# Reshaping a minibinder for a bacterial DUF1398 protein

The starting design is a 91-residue minibinder that lies against a bacterial DUF1398 domain-containing protein, mainly through its first and third helices.

Target sequence: MESKIVADAARATLDGSIPFSEVVRRLLETGVEYYHVDYVALQKTYYSASGEVIKTPIHYDDLPSVASEFNLEKLRAAIFDSQQNGQHYRDFTKRAMNAGVQGYIAFLRGKRVTYWGRGGDQHIEWFPGAKPQNA

Starting design: SNEKTLRNIIDLIEALVLSLIERHGGKVDLSIEGNIITIKGKVFYVDDLSNLDNLEDALDTLAEIIDVYGSPIEHDAIDFAKAQAEELRAQ

The two are predicted to dock like this:
Amino acid sequence: MESKIVADAARATLDGSIPFSEVVRRLLETGVEYYHVDYVALQKTYYSASGEVIKTPIHYDDLPSVASEFNLEKLRAAIFDSQQNGQHYRDFTKRAMNAGVQGYIAFLRGKRVTYWGRGGDQHIEWFPGAKPQNA
Amino acid sequence: SNEKTLRNIIDLIEALVLSLIERHGGKVDLSIEGNIITIKGKVFYVDDLSNLDNLEDALDTLAEIIDVYGSPIEHDAIDFAKAQAEELRAQ
């Protein structure tokens, strides 16, 4: 079992597959269907397809208040830096909150993360290769 | 079952390691070669991760890398894996 899994991962790397999609697939296999990160309640909530729920706290102190206005440019810059340039997740969290993000839901089967602001503004961040042409 | 949960966590660790290496290359202090995962200079054998002390140590050490280099979903995934490992220990 374990040698097959290691071989499959190595084969995916050699074929130039997308390791991000493998992370999502493995997370789905653990049972998580979607999860909510709530910056106001400082909590992450993971939901399984069977209705099980796991909650974990967000432990950062020194977090700012969530800004009243939603700033898409600031949010996209924070996401880009986390993906490309290395950024401590505490700093991502602060930048998202300063951009007006009150929370986000990652829809693993829906292959996207939806960020939303305090007034209902939202931004959909599609997983690599998942964005529909007109979405 | 506990055995399936444990295997799922180990698989997720391997996937996270590979994802970080692909996106960040030499910037991340990570390598995986056969049955060996090296995280920040600490050597973890995949076969030894069935031991909860080793598993939790690997998760904690990997989380340090992910805190700096991980995307939000990778950070959320490692947090979930750590919560799962705590559940296994509590049983």

Helix 1 runs along the target helix spanning P19 to T30. Helix 3 reaches across to the target's strand residues Y35, K44, Y46 and I54. All structures and changes in binding here are computed, not measured.

Each trial alters the parent sequence, meaning the best design so far, and changes carry forward only where stated. Residues belong to the binder unless assigned to the target.

## A15W and D79W

A15, in helix 1, nestles against target E22, V23 and R26, while D79, in helix 3, forms a salt bridge with target K44. Do tryptophans at both positions improve predicted affinity?

No, predicted affinity drops. W15 meets target P19 and E22, giving up the other contacts, and W79 only grazes target K44 and Y46. Excess bulk and the lost charge pair are both plausible causes.

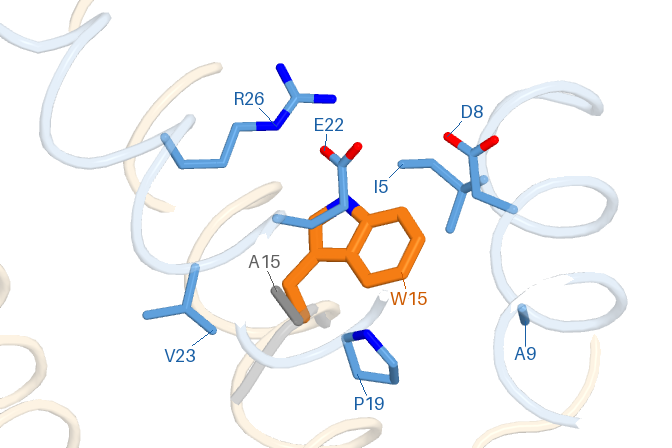
A15W near target P19, E22, V23 and R26, with the old side chain gray, the new one orange and target residues blue. Throughout, dashed lines are the polar contacts of just the one model drawn; the text goes by what most predictions agree on, which may be fewer bonds.

## A15P and A77L

A15 faces target E22, V23 and R26, and A77, in helix 3, touches target L27. Is this variant predicted to bind worse than the parent sequence?

Yes, modelled binding is worse. L77 adds target Y35, but P15 loses target E22, and N8, L12 and L16 each shed a contact. Proline lacks a backbone amide hydrogen and may distort helix 1.

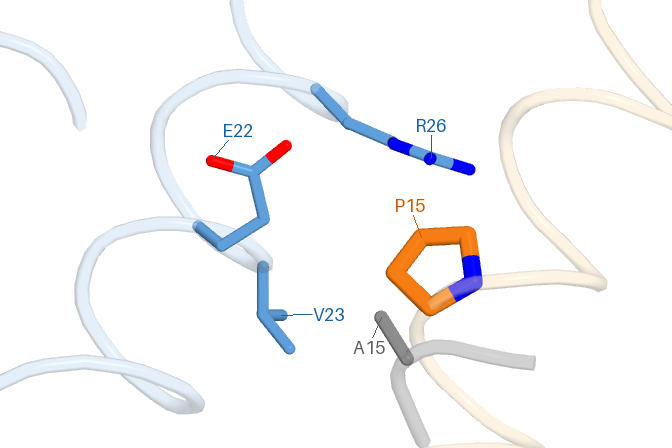
A15P beside target E22, V23 and R26.

## Y69K and D76A

Y69, in helix 2, brushes target G86. D76, in helix 3, hydrogen-bonds to target Y35 and Y104 and pairs with target K44. Which should bind more strongly, variant or parent sequence?

Neither; the predictions look equivalent. K69 makes no lasting contact, and A76 loses the side-chain bonds while still touching target Y35 and keeping a backbone hydrogen bond to target Y46. New hydrogen bonds from D79 to target Y46 and T56 may compensate.

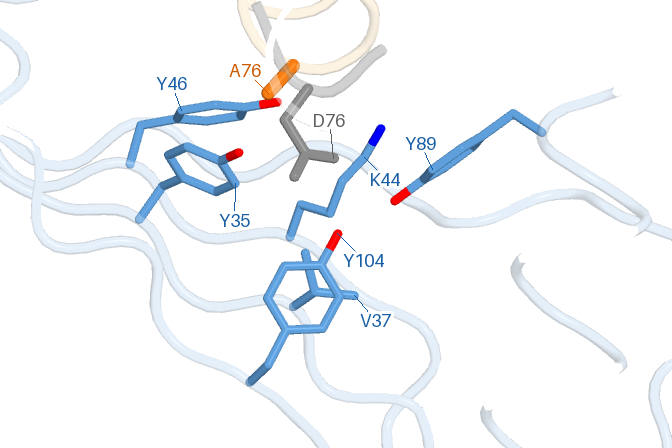
D76A among target Y35, K44, Y46 and Y104.

## V68Q and D76W

V68, in helix 2, skims target G86, Q87 and H88, while D76 sits among the target's tyrosines and K44. Do glutamine and tryptophan raise computed affinity?

No, computed affinity falls sharply. The binder cannot be placed reliably, so its new contacts are unknown. Tryptophan may be too large for the aspartate's site, though V68Q could contribute.

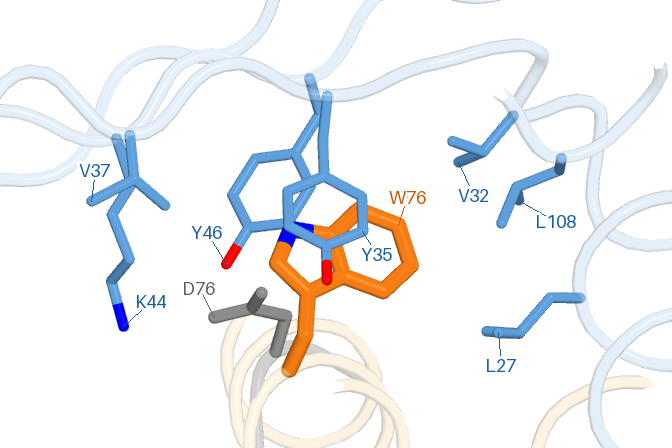
D76W with target Y35, V37, K44 and Y46.

## G70L and A83M

The loop residue G70 lightly touches target S82, and A83, in helix 3, just reaches target I54 and T56. Is modelled binding worse with these larger side chains?

Yes, it is predicted to weaken. M83 now rests against both strand residues, while L70 gains nothing. The contacts do not explain the loss, but the loop may need glycine's flexibility.

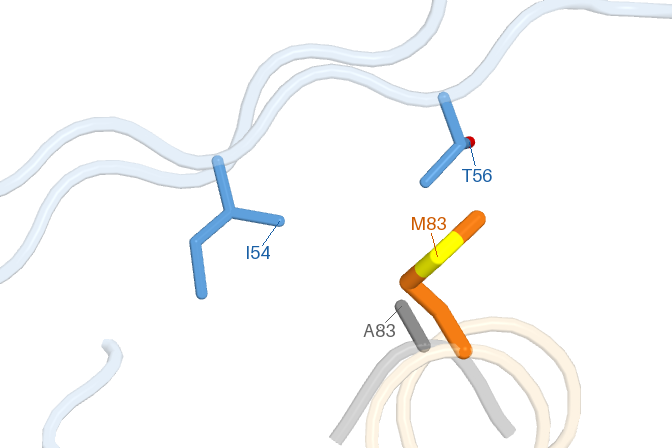
A83M beside target I54 and T56.

## D47M and D79P

D47 lies in a loop without lasting target contact, and D79 pairs with target K44. Does the variant or the parent sequence rank higher?

The parent sequence is predicted to bind more strongly. M47 stays off the interface, P79 trades the salt bridge for contact with target T56, and N8 and L12 each lose a contact. The missing charge, or proline strain in helix 3, could be responsible.

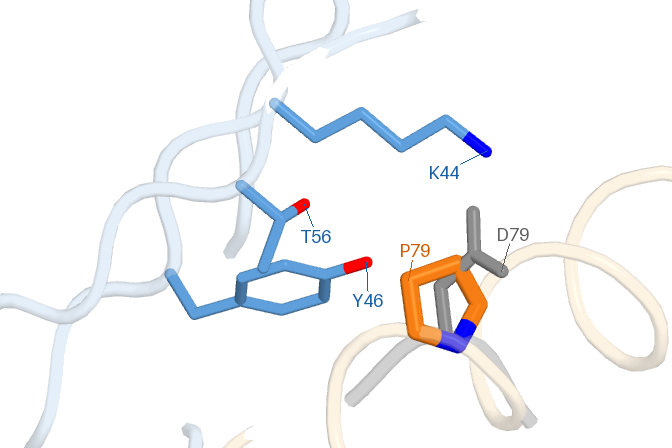
D79P near target K44, Y46 and T56.

## Y69K and E87R

Y69 grazes target G86, and E87, in helix 3, has no regular target partner. Do positive charges here improve predicted affinity?

Yes, predicted affinity improves, and both changes enter the parent sequence. R87 forms a salt bridge with target E52 and leans on target I54, while K69 only brushes target S82 and G86. The new charge pair is a likely contributor, although neither change is tested alone.

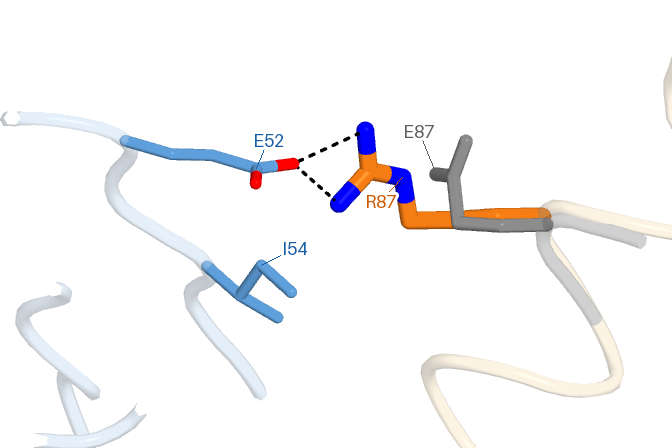
E87R beside target E52 and I54.

## E22Q and G70T

The binder's E22, in helix 1, rests on target G16 and P19, and G70 skims target S82 and Q87. Is this variant expected to be the weaker binder?

Yes, computed binding is weaker. Q22 keeps the same partners, and T70 makes only glancing contacts. Nearby, V68 loses a backbone hydrogen bond to target Q87 and P72 leaves target S82, again suggesting that replacing glycine disturbs the loop.

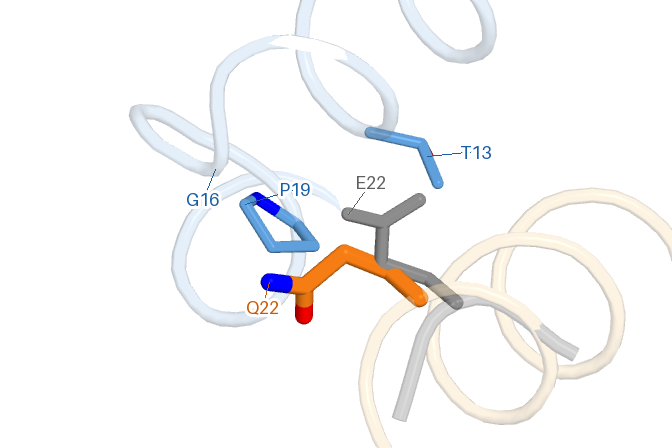
E22Q near target T13, G16 and P19.

## I73A and F80I

In helix 3, I73 touches target F20, and F80 spreads over target L27, T30, V32, Y46 and I54. How do these smaller side chains rank against the parent sequence?

Predicted binding is about the same, so the parent sequence stays. A73 still reaches target F20, while I80 retains only target Y46 and I54. New hydrogen bonds from Q84 to target T30 may offset the reduced packing.

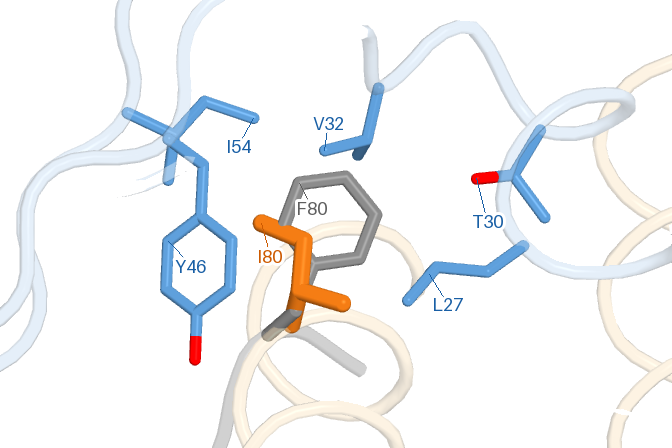
F80I among target L27, T30, V32, Y46 and I54.

## L59I and A81L

Neither L59, in helix 2, nor A81, in helix 3, consistently touches the target. Does changing them improve modelled affinity?

Yes, modelled affinity rises, and both changes carry forward. The new residues also stay off the interface, so target contacts offer no explanation. Better packing within the binder is one possibility.

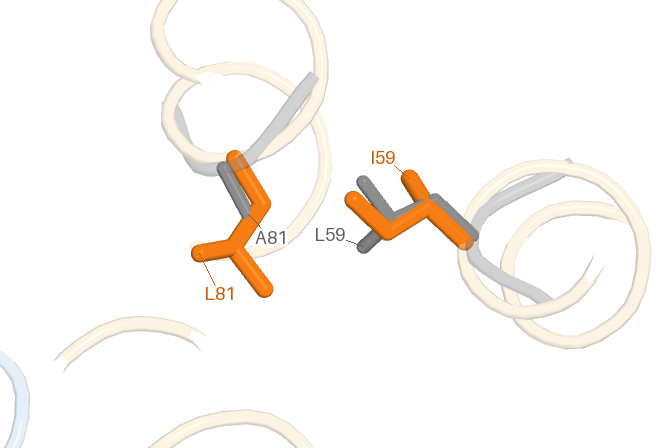
L59I and A81L, with no target residue near enough to draw.

## L12N and D67I

L12, in helix 1, lies against target R26 and L27. D67, in helix 2, hydrogen-bonds to target Y60 and, backbone to backbone, to target Y89. Is the variant predicted to bind worse?

Yes, predicted binding is far worse. N12 hydrogen-bonds to target T30 and the backbone of target R26 but leaves target L27. I67 keeps the backbone bond and touches target H88, losing target Y60. The new polar bonds probably cannot repay the lost interactions.

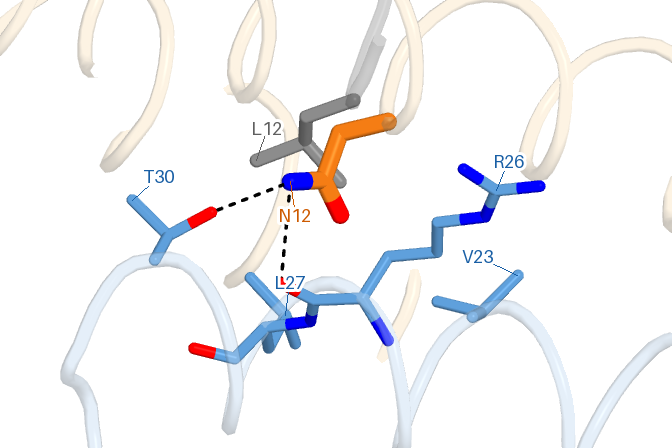
L12N beside target V23, R26, L27 and T30.

## L12H and L18R

L12 contacts target R26 and L27, while L18, further along helix 1, just grazes target P19. Which is the stronger predicted binder, variant or parent sequence?

The predictions favor the parent sequence by a wide margin. Both new residues keep the old partners, but N8 loses its hydrogen bond to the backbone of target E29. Histidine's polar ring may suit this patch poorly, though the contacts explain little and R18 may share the blame.

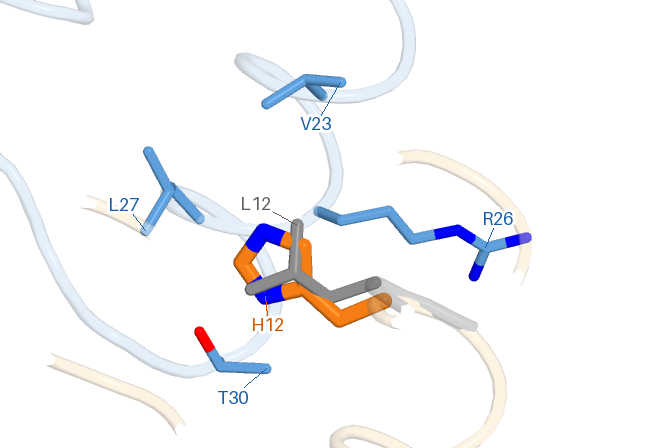
L12H near target V23, R26, L27 and T30.

## K69E and D76T

K69 skims target S82, G86 and Q87, and D76 bonds to target Y35, K44 and Y104. Do glutamate and threonine improve computed affinity?

No, computed affinity drops steeply. E69 has no lasting contact. T76 rests on target Y35 and Y46 without aspartate's side-chain bonds, and H75 loses its hydrogen bond to target K44. Since alanine is tolerated in an earlier pairing, losing aspartate seems an incomplete explanation; threonine's branched shape or the charge reversal at 69 may matter.

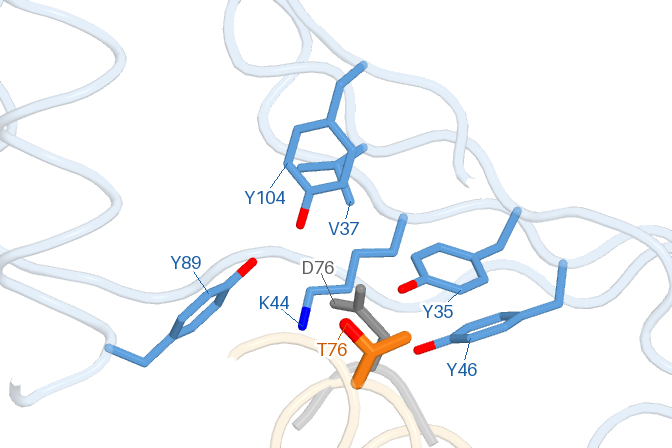
D76T among target Y35, K44, Y46 and Y104.

## L12Y and L16I

L12 meets target R26 and L27, and L16, one helical turn away, presses on target V23. Is modelled binding worse after these changes?

Yes, it is predicted to be much worse. Y12 keeps leucine's partners and adds target V23, hydrogen-bonding to its backbone, while I16 hardly reaches that valine. The bulky ring or isoleucine's branching may spoil the fit between the helices.

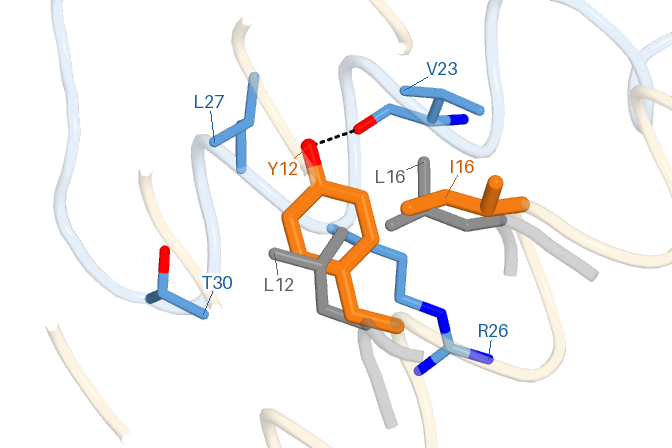
L12Y and L16I beside target V23, R26, L27 and T30.

## H75Q and D76R

H75, in helix 3, hydrogen-bonds to target K44 and Y60 and lies against target Y89. D76 pairs with the same lysine. How does the variant rank against the parent sequence?

The parent sequence is predicted to bind far more strongly. No dependable binding arrangement emerges for the variant. A long, positive arginine beside target K44 could cause crowding and repulsion, and losing histidine may add to the cost.

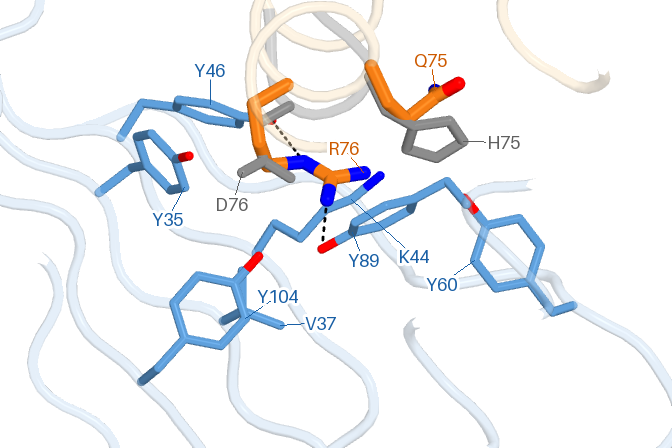
H75Q and D76R near target Y35, K44, Y60, Y89 and Y104.

## R23H and Q84K

R23, in helix 1, hydrogen-bonds to the backbone of target Q83, while the binder's Q84, in helix 3, brushes target I54. Do these changes improve predicted affinity?

Yes, predicted affinity improves, and both are kept. H23 only grazes target G16, but K84 joins R87 in pairing with target E52, and R87 gains a hydrogen bond to the backbone of target V53. Better charge matching plausibly helps, though the two changes are not separated.

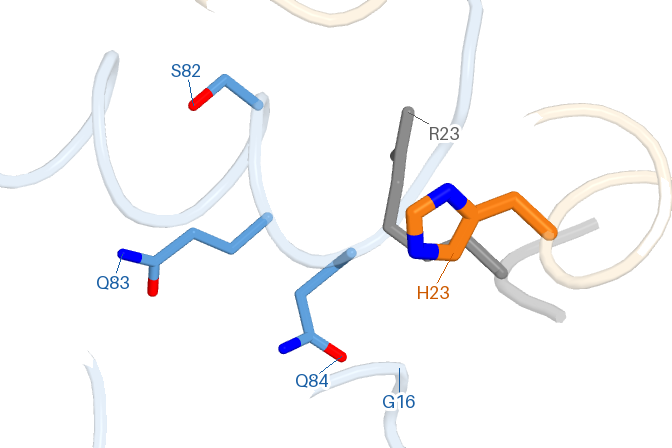
R23H near target G16, S82, Q83 and Q84.

## What this target wants from a binder

The best design carries R23H, L59I, Y69K, A81L, Q84K and E87R. It is predicted to bind far better than the starting design, with a confidently modelled interface.

Final design: SNEKTLRNIIDLIEALVLSLIEHHGGKVDLSIEGNIITIKGKVFYVDDLSNLDNLEDAIDTLAEIIDVKGSPIEHDAIDFLKAKAERLRAQ

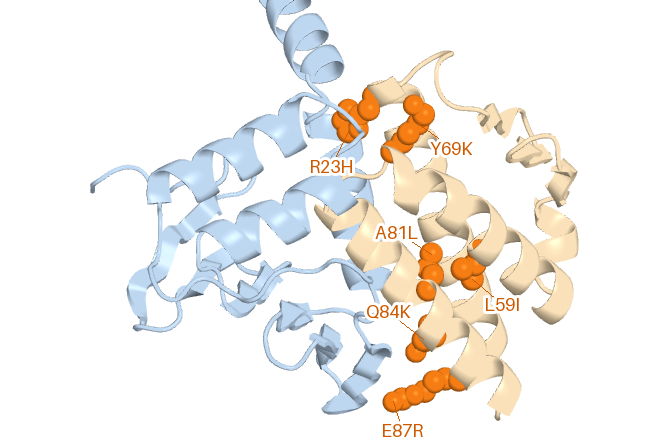
The final complex, with the target pale blue, the binder pale orange and side chains that differ from the start as orange spheres.

Because every trial pairs two changes, preferences at single positions are inferences. On helix 1, the predictions favor leucines at 12 and 16 and a small alanine at 15 against target V23, R26 and L27, flanked by hydrogen-bonding N8 and acidic D11.

On helix 3, they favor H75, D76 and D79 around target K44 and the neighboring tyrosines, nonpolar residues at 72, 73, 77 and 80, and positive side chains at 84 and 87 facing target E52. Smaller nonpolar residues appear tolerated at 73 and 80, as does alanine at 76. Away from the interface, I59 and L81 are favored together.

The predictions argue against polar or aromatic residues at 12, tryptophan or proline at 15 and 79, replacing the loop glycine at 70, and threonine, tryptophan or arginine at 76.